Tuning a nanobody against a Clostridium DUF2577 protein

How does a binder grip a surface where greasy side chains sit among charged ones? This site on a DUF2577 domain-containing protein from Clostridium mixes methionine, leucine and aromatic rings with several aspartates. Covering the greasy parts can pay, but stripping water from an acid is costly unless it finds a new partner.

Target sequence: MDPYAKIIHSMRRQGAKNNPPGIYIGTITSPPPNLVIQVDDMPLYKDDILIADYLLSGYSRQVTITGGEGTAIEATNSDLNEGDTVVLMPTIDMQTWILLCKAVSL

Starting nanobody: QVQLQESGGGLVMTGGSLRLSCAVSGRTSNIKIFAWFRQAPGKEREFVSGMRAKYPYTYSADSVKDRFTISRDKTKNTVYLQMNSLKPEDTAVYYCAAQRSLLGFRFKPDEAYDYWGQGTQVTVSS

This is the structural model for those sequences.
């Protein structure tokens, strides 16, 4: 099955069963390794959270440079700090919350 | 499946103390929140106090936060509600409840709770 078709089917199912979307805003109250994120009245602890790997300190990947150059390392300077605003999304069983990214006001 | 059974209710004088117990049996590994609710005659069921199952975080309704304390003894698989300085308005059926998810990110909404005990009557006399 086309992976985009799977995503579309999942979106339709959520919309037909349920009113709220699964995107939430939280604030970091304790940074890694003992991560705590506050969402409304509820603290989420590290056992409740899966972190997108590019947000972890030391995340890096190789990139191919077009135009005859070799490869390079792209490193993310990923700082999760107290006070940061973050975006979270639950898994379908609501047991785990995925930390997707930081968010900032311009 | 989780089963909850309250005990420790009864008649107590105004200003007195009472400790409710909630025996927890079954698979608790997926429980995120334990809480106590109460329902007085003719009123809606209301949140009293709750805790994260595996963390020392508690949250209590303003009306009881200085008088009631929720706690858990993992070795006995028991959740407690210590009630001090009891008032006649604390008279109610008290329910133990458990929630498997953190949907809504709140302790208070009773519709978020998956498992409920049968309740225990607490009566506070003048």
């Amino acid at each position: 099955m086309d992976p985009y078709a799977k995503i579309i089917h999942s979106m339709r199912r959520q919309g037909a069963k349920n009113n709220p979307p699964g995107i939430y805003i939280g604030t970091i109250t304790s940074p890694p390794p003992n991560l705590v994120i506050q969402v409304d009245d509820m603290p989420l602890y590290k056992d409740d959270i899966l972190i997108a790997d590019y947000l972890l300190s030391g995340y890096s990947r190789q990139v191919t440079i077009t135009g005859g150059e070799g490869t390079a390392i792209e490193a993310t300077n990923s700082d999760l700090n107290e006070g940061d605003t973050v975006v979270l999304m639950p898994t379908i069983d609501m047991q785990t919350w995925i930390l997707l990214c930081k968010a900032v006001s311009l | 499946q989780v089963q909850l059974q309250e005990s420790g209710g009864g008649l107590v004088m105004t200003g007195g103390s009472l400790r409710l117990s909630c025996a927890v049996s079954g698979r608790t590994s997926n429980i995120k929140i334990f809480a106590w609710f109460r329902q007085a005659p003719g009123k809606e069921r209301e949140f009293v106090s709750g805790m994260r199952a595996k963390y020392p975080y508690t949250y209590s309704a303003d009306s009881v936060k200085d008088r009631f304390t929720i706690s858990r003894d993992k070795t006995k698989n028991t959740v407690y509600l210590q009630m001090n300085s009891l008032k006649p308005e604390d008279t109610a059926v008290y329910y133990c409840a458990a929630q498997r998810s953190l949907l809504g990110f709140r302790f208070k909404p009773d519709e978020a709770y998956d498992y409920w005990g049968q309740g225990t009557q607490v009566t506070v006399s003048s």

All structures and binding effects here are computed, not measured. Numbering runs sequentially along each chain, with no antibody scheme. Each variant mutates the parent, the best design so far.

Initially, the binder's K32 in CDR1 and R52 in CDR2 form salt bridges with target D48. Its CDR2 tyrosines rest on target P43 and Y45, while CDR3 covers M42, L44 and M94.

We begin with I to V at position 33, P to D at 56 and E to D at 111, which may render the binder more potent. The smaller V33 still meets target M42, and D56 in CDR2, like the proline, makes no steady contact. In CDR3, D111 now lies against target R13, a plausible partner for an acid, and F107 picks up target D41. No single mutation can claim the gain, and this variant becomes the parent.

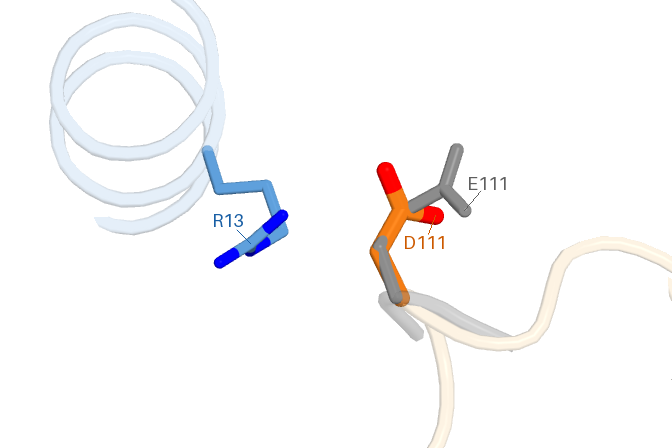
E to D at 111 near target R13, old binder overlaid on the new pose, with the old side chain gray, the new orange and target residues blue. Throughout, dashed lines are the polar contacts of just the one model drawn; the discussion ignores those that don't recur across predictions.

R to W at position 52 with F to Y at 105 is predicted to be very unfavorable for binding. No reliable complex emerges. R52 had bonded to target D48 and the P43 backbone, and tryptophan cannot supply its charge. F105 in CDR3 had nestled among target Y24, V39, M42, L44 and W97, where a hydroxyl may be unwelcome.

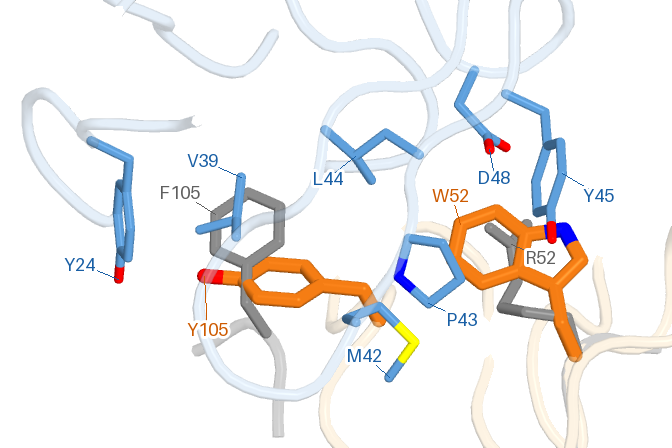
R to W at 52 and F to Y at 105, overlaid on the parent's pose near target Y24, M42 and D48.

With Y to I at position 57 and R to K at 106 installed, the binder is expected to prove far inferior. Its placement becomes uncertain. R106 only grazed target D40, D41 and M42, and lysine keeps its charge, so suspicion leans toward losing the Y57 ring from target P43.

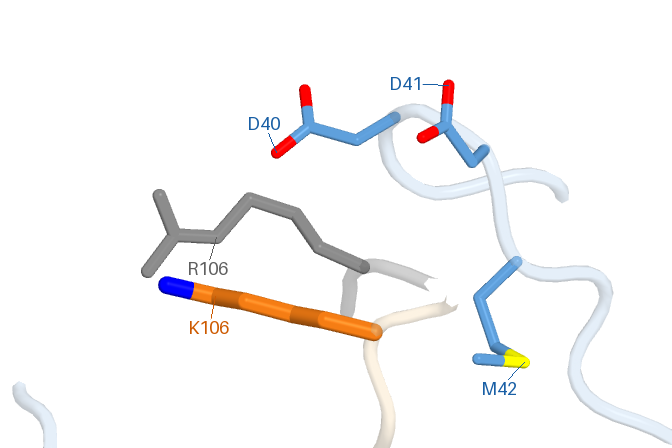
R to K at 106, overlaid on the parent's pose near target D40, D41 and M42.

Put simply, L to P at position 103 plus R to G at 106 should make the binder stick more tightly, by prediction. Both new residues only brush the target, and F105 loses its hold on target Y24, V39 and the D41 backbone. However, binder L102 gains backbone hydrogen bonds to target M94 and W97. Proline restricts a backbone and glycine frees it, so together they may reseat CDR3. Both carry forward.

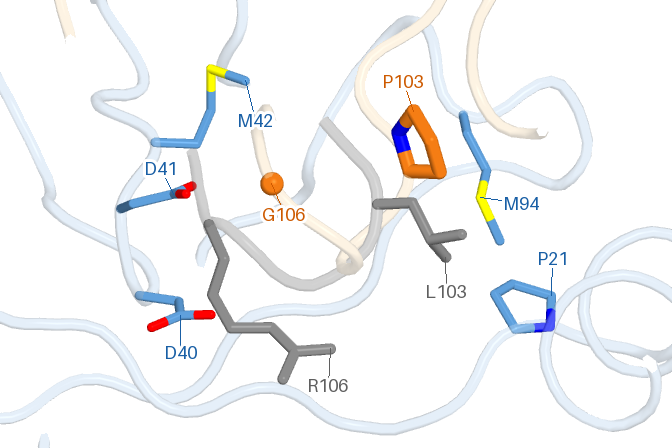
L to P at 103 and R to G at 106, with target D41, M42 and M94.

Here K to D at position 32 and S to E at 101 sharply lower predicted binding. The model cannot settle on a complex. K32 had paired with target D48 and bonded to the Q95 backbone, while S101 in CDR3 touched target M94. Both replacements bring negative charge toward an acidic surface, making repulsion a likely cause.

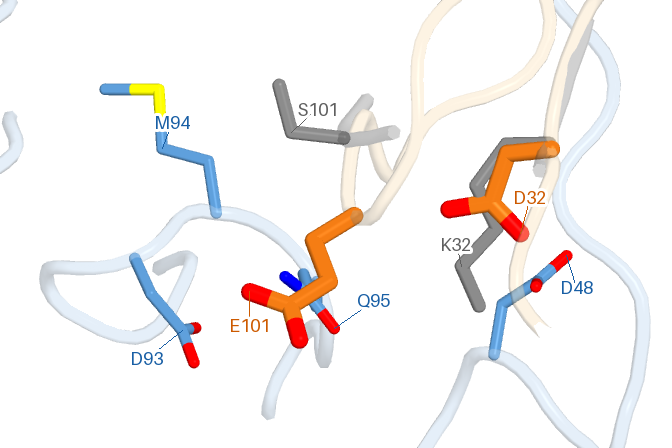
K to D at 32 and S to E at 101, overlaid on the parent's pose near target D48, D93, M94 and Q95.

The computed outcome for K to A at position 32 with D to E at 111 is a heavy loss, again without a dependable pose. Alanine cannot reach target D48 or Q95. Glutamate keeps the charge that D111 used for a salt bridge with target R13, though its extra length might disturb that pairing and a hydrogen bond to target S10.

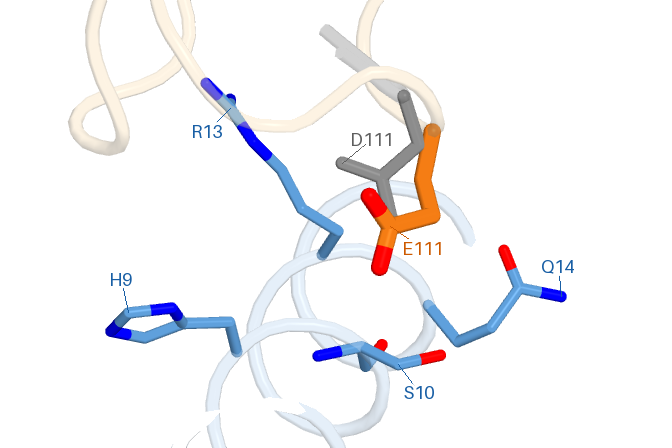
D to E at 111, with target S10 and R13.

F to Q at position 105 and F to N at 107 may leave the binder much less potent. In this parent F105 leans on target R13, while F107 covers target D41, M42 and P43. Neither amide finds a steady partner, the binder shifts, and V33 slips off target M42. Small polar groups probably cannot replace the broad face of F107.

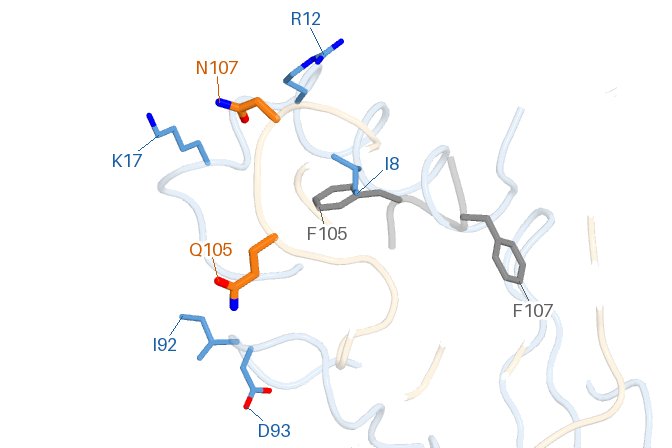
F to Q at 105 and F to N at 107, old binder overlaid on the new pose, with target R12, K17 and D93.

Y to L at position 55 with Y to I at 59 is modelled as strongly unfavorable. No convincing arrangement is found. In CDR2, Y55 had rested on target Y45 and hydrogen-bonded to D47, while Y59 lay against target D41. Rings and hydroxyls vanish together, so either could matter.

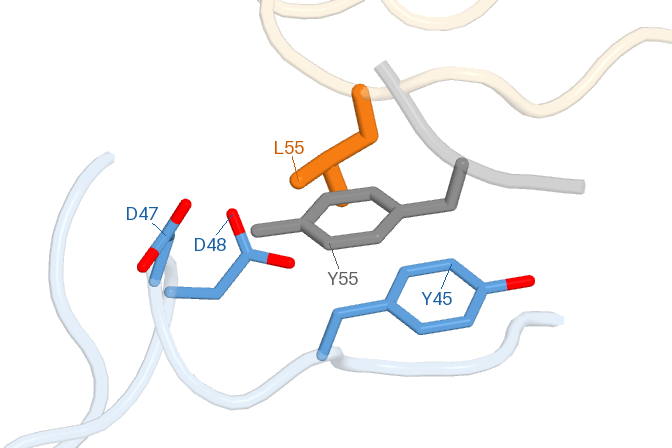
Y to L at 55, with target Y45, D47 and D48.

With Q to M at position 99 and F to S at 105, we get a predicted superior binder. In CDR3, M99 skims target M42, where glutamine had no steady contact. S105 gives up the ring's contact with target R13 and just grazes D41. These faint contacts do not explain the gain, but the ring at 105 now looks dispensable. This is the new parent.

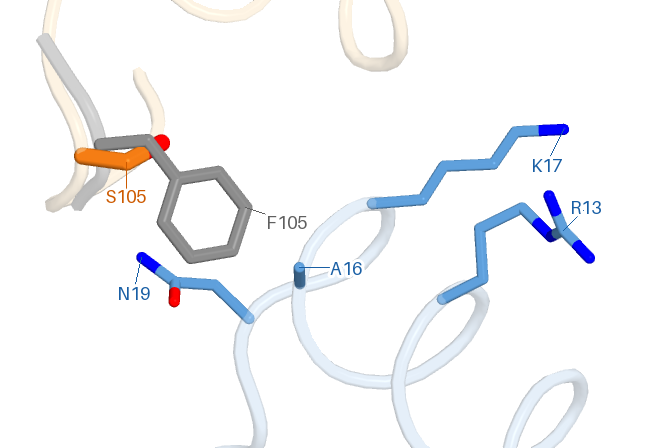
F to S at 105, with target R13, K17 and N19.

Y to F at position 57 and G to R at 106 are expected to make the binder stick less tightly. F57 stays on target P43 but lacks the hydroxyl that bonded to the D41 backbone. R106 makes only glancing contact, and binder F107 loses target P43. The missing bond or a disturbed loop could be responsible.

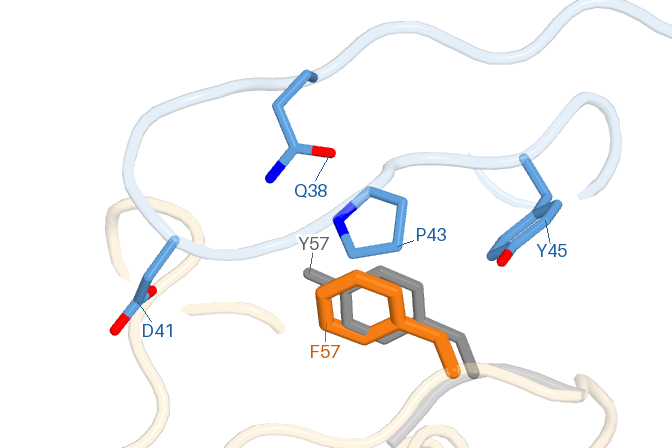
Y to F at 57, with target D41 and P43.

Y to D at position 57 with P to T at 103 lowers computed binding steeply. D57 abandons target D41 and P43 for a hydrogen bond with Y45, and T103 remains marginal. Binder R100 and S101 gain bonds to target Q95 and D93, yet these apparently cannot offset the lost ring or proline.

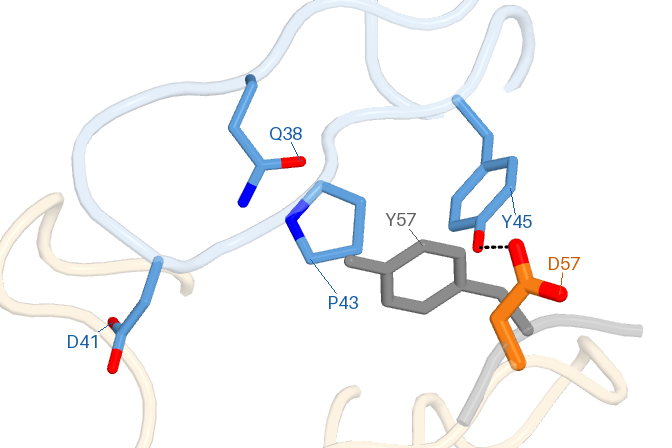
Y to D at 57, with target D41, P43 and Y45.

For Y to F at both positions 55 and 59, the predicted outcome is a wash. The rings still lie on target Y45 and D41, respectively, although the hydrogen bond to target D47 is gone. Set beside leucine and isoleucine, this suggests that flat aromatic shape matters more here than hydroxyls. The parent stays.

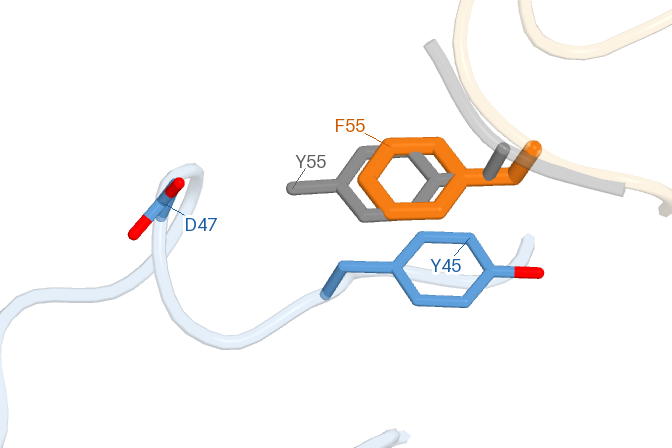
Y to F at 55, with target Y45 and D47.

Y to F at position 57, P to L at 103 and S to L at 105 may render the binder far less potent. F57 again forfeits the bond to target D41. L103 engages target M94 and Y24, L105 finds no steady partner, and binder E44 gains a salt bridge with target K6. The new contacts do not explain the drop, which may partly reflect a differently shaped CDR3.

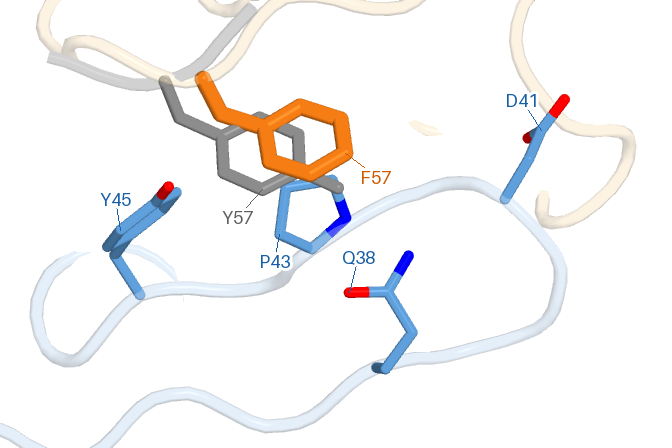
Y to F at 57, with target Q38, D41 and P43.

R to K at position 52 with S to Y at 101 is highly unfavorable in the prediction. The binder has no trustworthy placement. Lysine keeps the charge but lacks the flat, forked tip with which arginine can bond to both target D48 and the P43 backbone. Tyrosine might also crowd target M94.

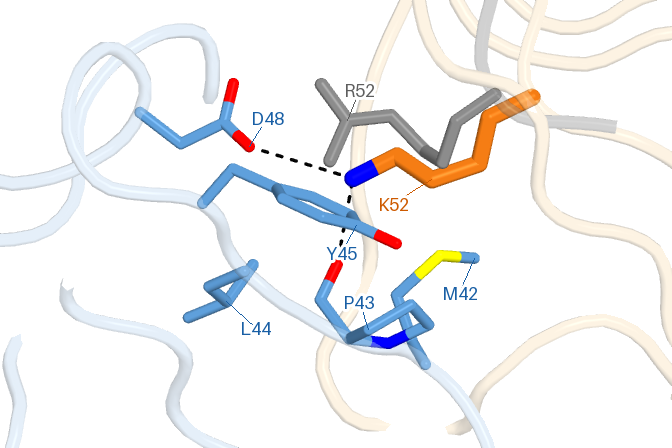
R to K at 52, with target P43, Y45 and D48.

With V to E at position 33 and K to F at 108, the binder is expected to be far inferior, and its pose is unresolved. Glutamate puts a charge where valine met greasy target M42. Phenylalanine removes a CDR3 positive charge from the fringe of target D41. Either could hurt.

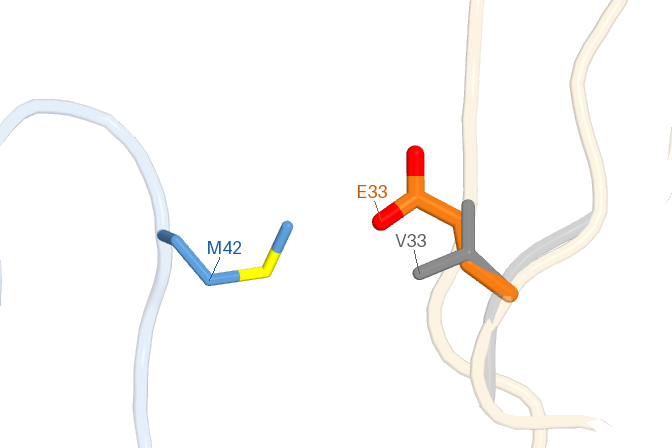
V to E at 33, overlaid on the parent's pose near target M42.

K to V at position 32, R to H at 52 and Y to N at 55 make the modelled binder stick far less tightly. No credible complex forms. Both salt-bridge partners of target D48 are replaced, along with the ring on target Y45, so the blame cannot be divided.

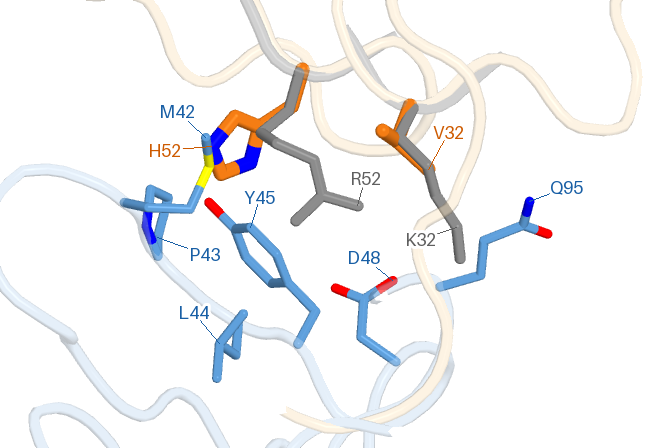
K to V at 32 and R to H at 52, overlaid on the parent's pose near target Y45, D48 and Q95.

Here Y to W at position 57 and G to K at 106 greatly lower predicted binding. W57 spreads over target M42 and P43 but loses the bond to D41, while K106 has no steady contact. Binder V33 and F107 lose M42 and P43, respectively, hinting that the larger ring displaces its neighbors.

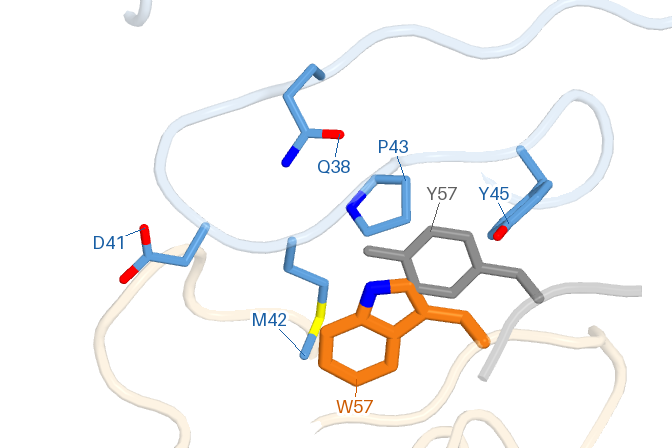
Y to W at 57, with target D41, M42 and P43.

The computed outcome for S to A at position 101 with D to E at 111 is about even. Alanine touches target M94 as serine did, and either acid at 111 only skirts target R13 in this background. That tolerance points to losing K32 as the likelier culprit when E111 appeared earlier. The parent is unchanged.

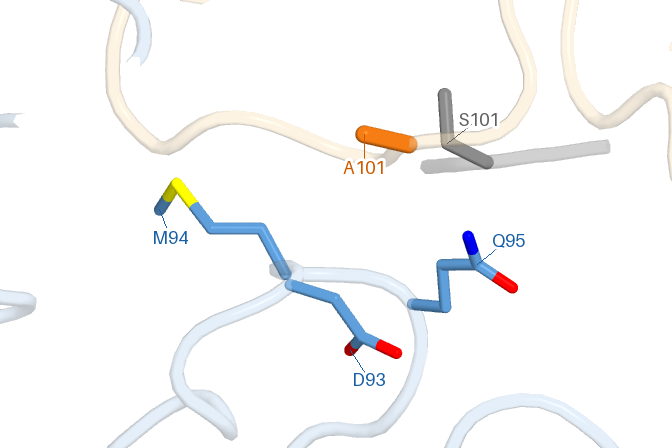
S to A at 101, with target D93, M94 and Q95.

The best design is therefore the variant that introduced M99 and S105, which also inherits V33, D56, P103, G106 and D111. It is predicted to bind far better than the start, with a confidently modelled interface.

Final nanobody: QVQLQESGGGLVMTGGSLRLSCAVSGRTSNIKVFAWFRQAPGKEREFVSGMRAKYDYTYSADSVKDRFTISRDKTKNTVYLQMNSLKPEDTAVYYCAAMRSLPGSGFKPDDAYDYWGQGTQVTVSS

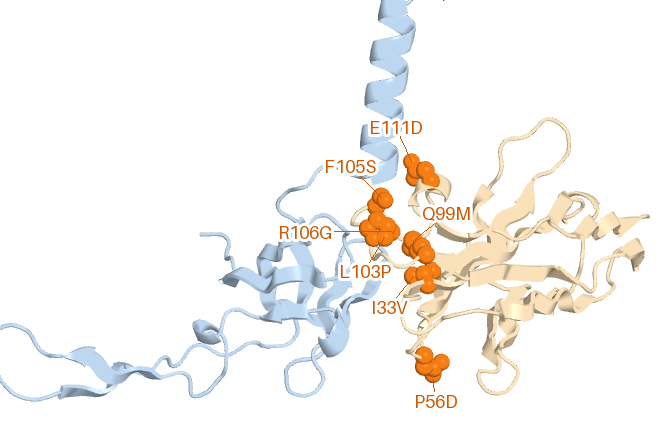
The final complex, target pale blue and binder pale orange, with side chains that differ from the start as orange spheres.

What does this target want? Mutations always came in groups, so individual roles remain inferences. The predictions favor lysine at binder position 32 and arginine at 52 around target D48, with K54 also pairing with target D47. They favor aromatic rings at 55 and 59, against target Y45 and D41, and specifically tyrosine at 57, which both covers target P43 and bonds to the D41 backbone.

Around target M42, they favor nonpolar V33, L102 and F107, with L102 also bonding through its backbone to target M94 and W97. CDR3 fares best with a small residue at 101, proline at 103, serine at 105 and glycine at 106. The predictions argue against acids at 32, 33, 57 or 101, bulk at 101, and trading the rings at 55, 57, 59 or 107 for aliphatic or small polar side chains.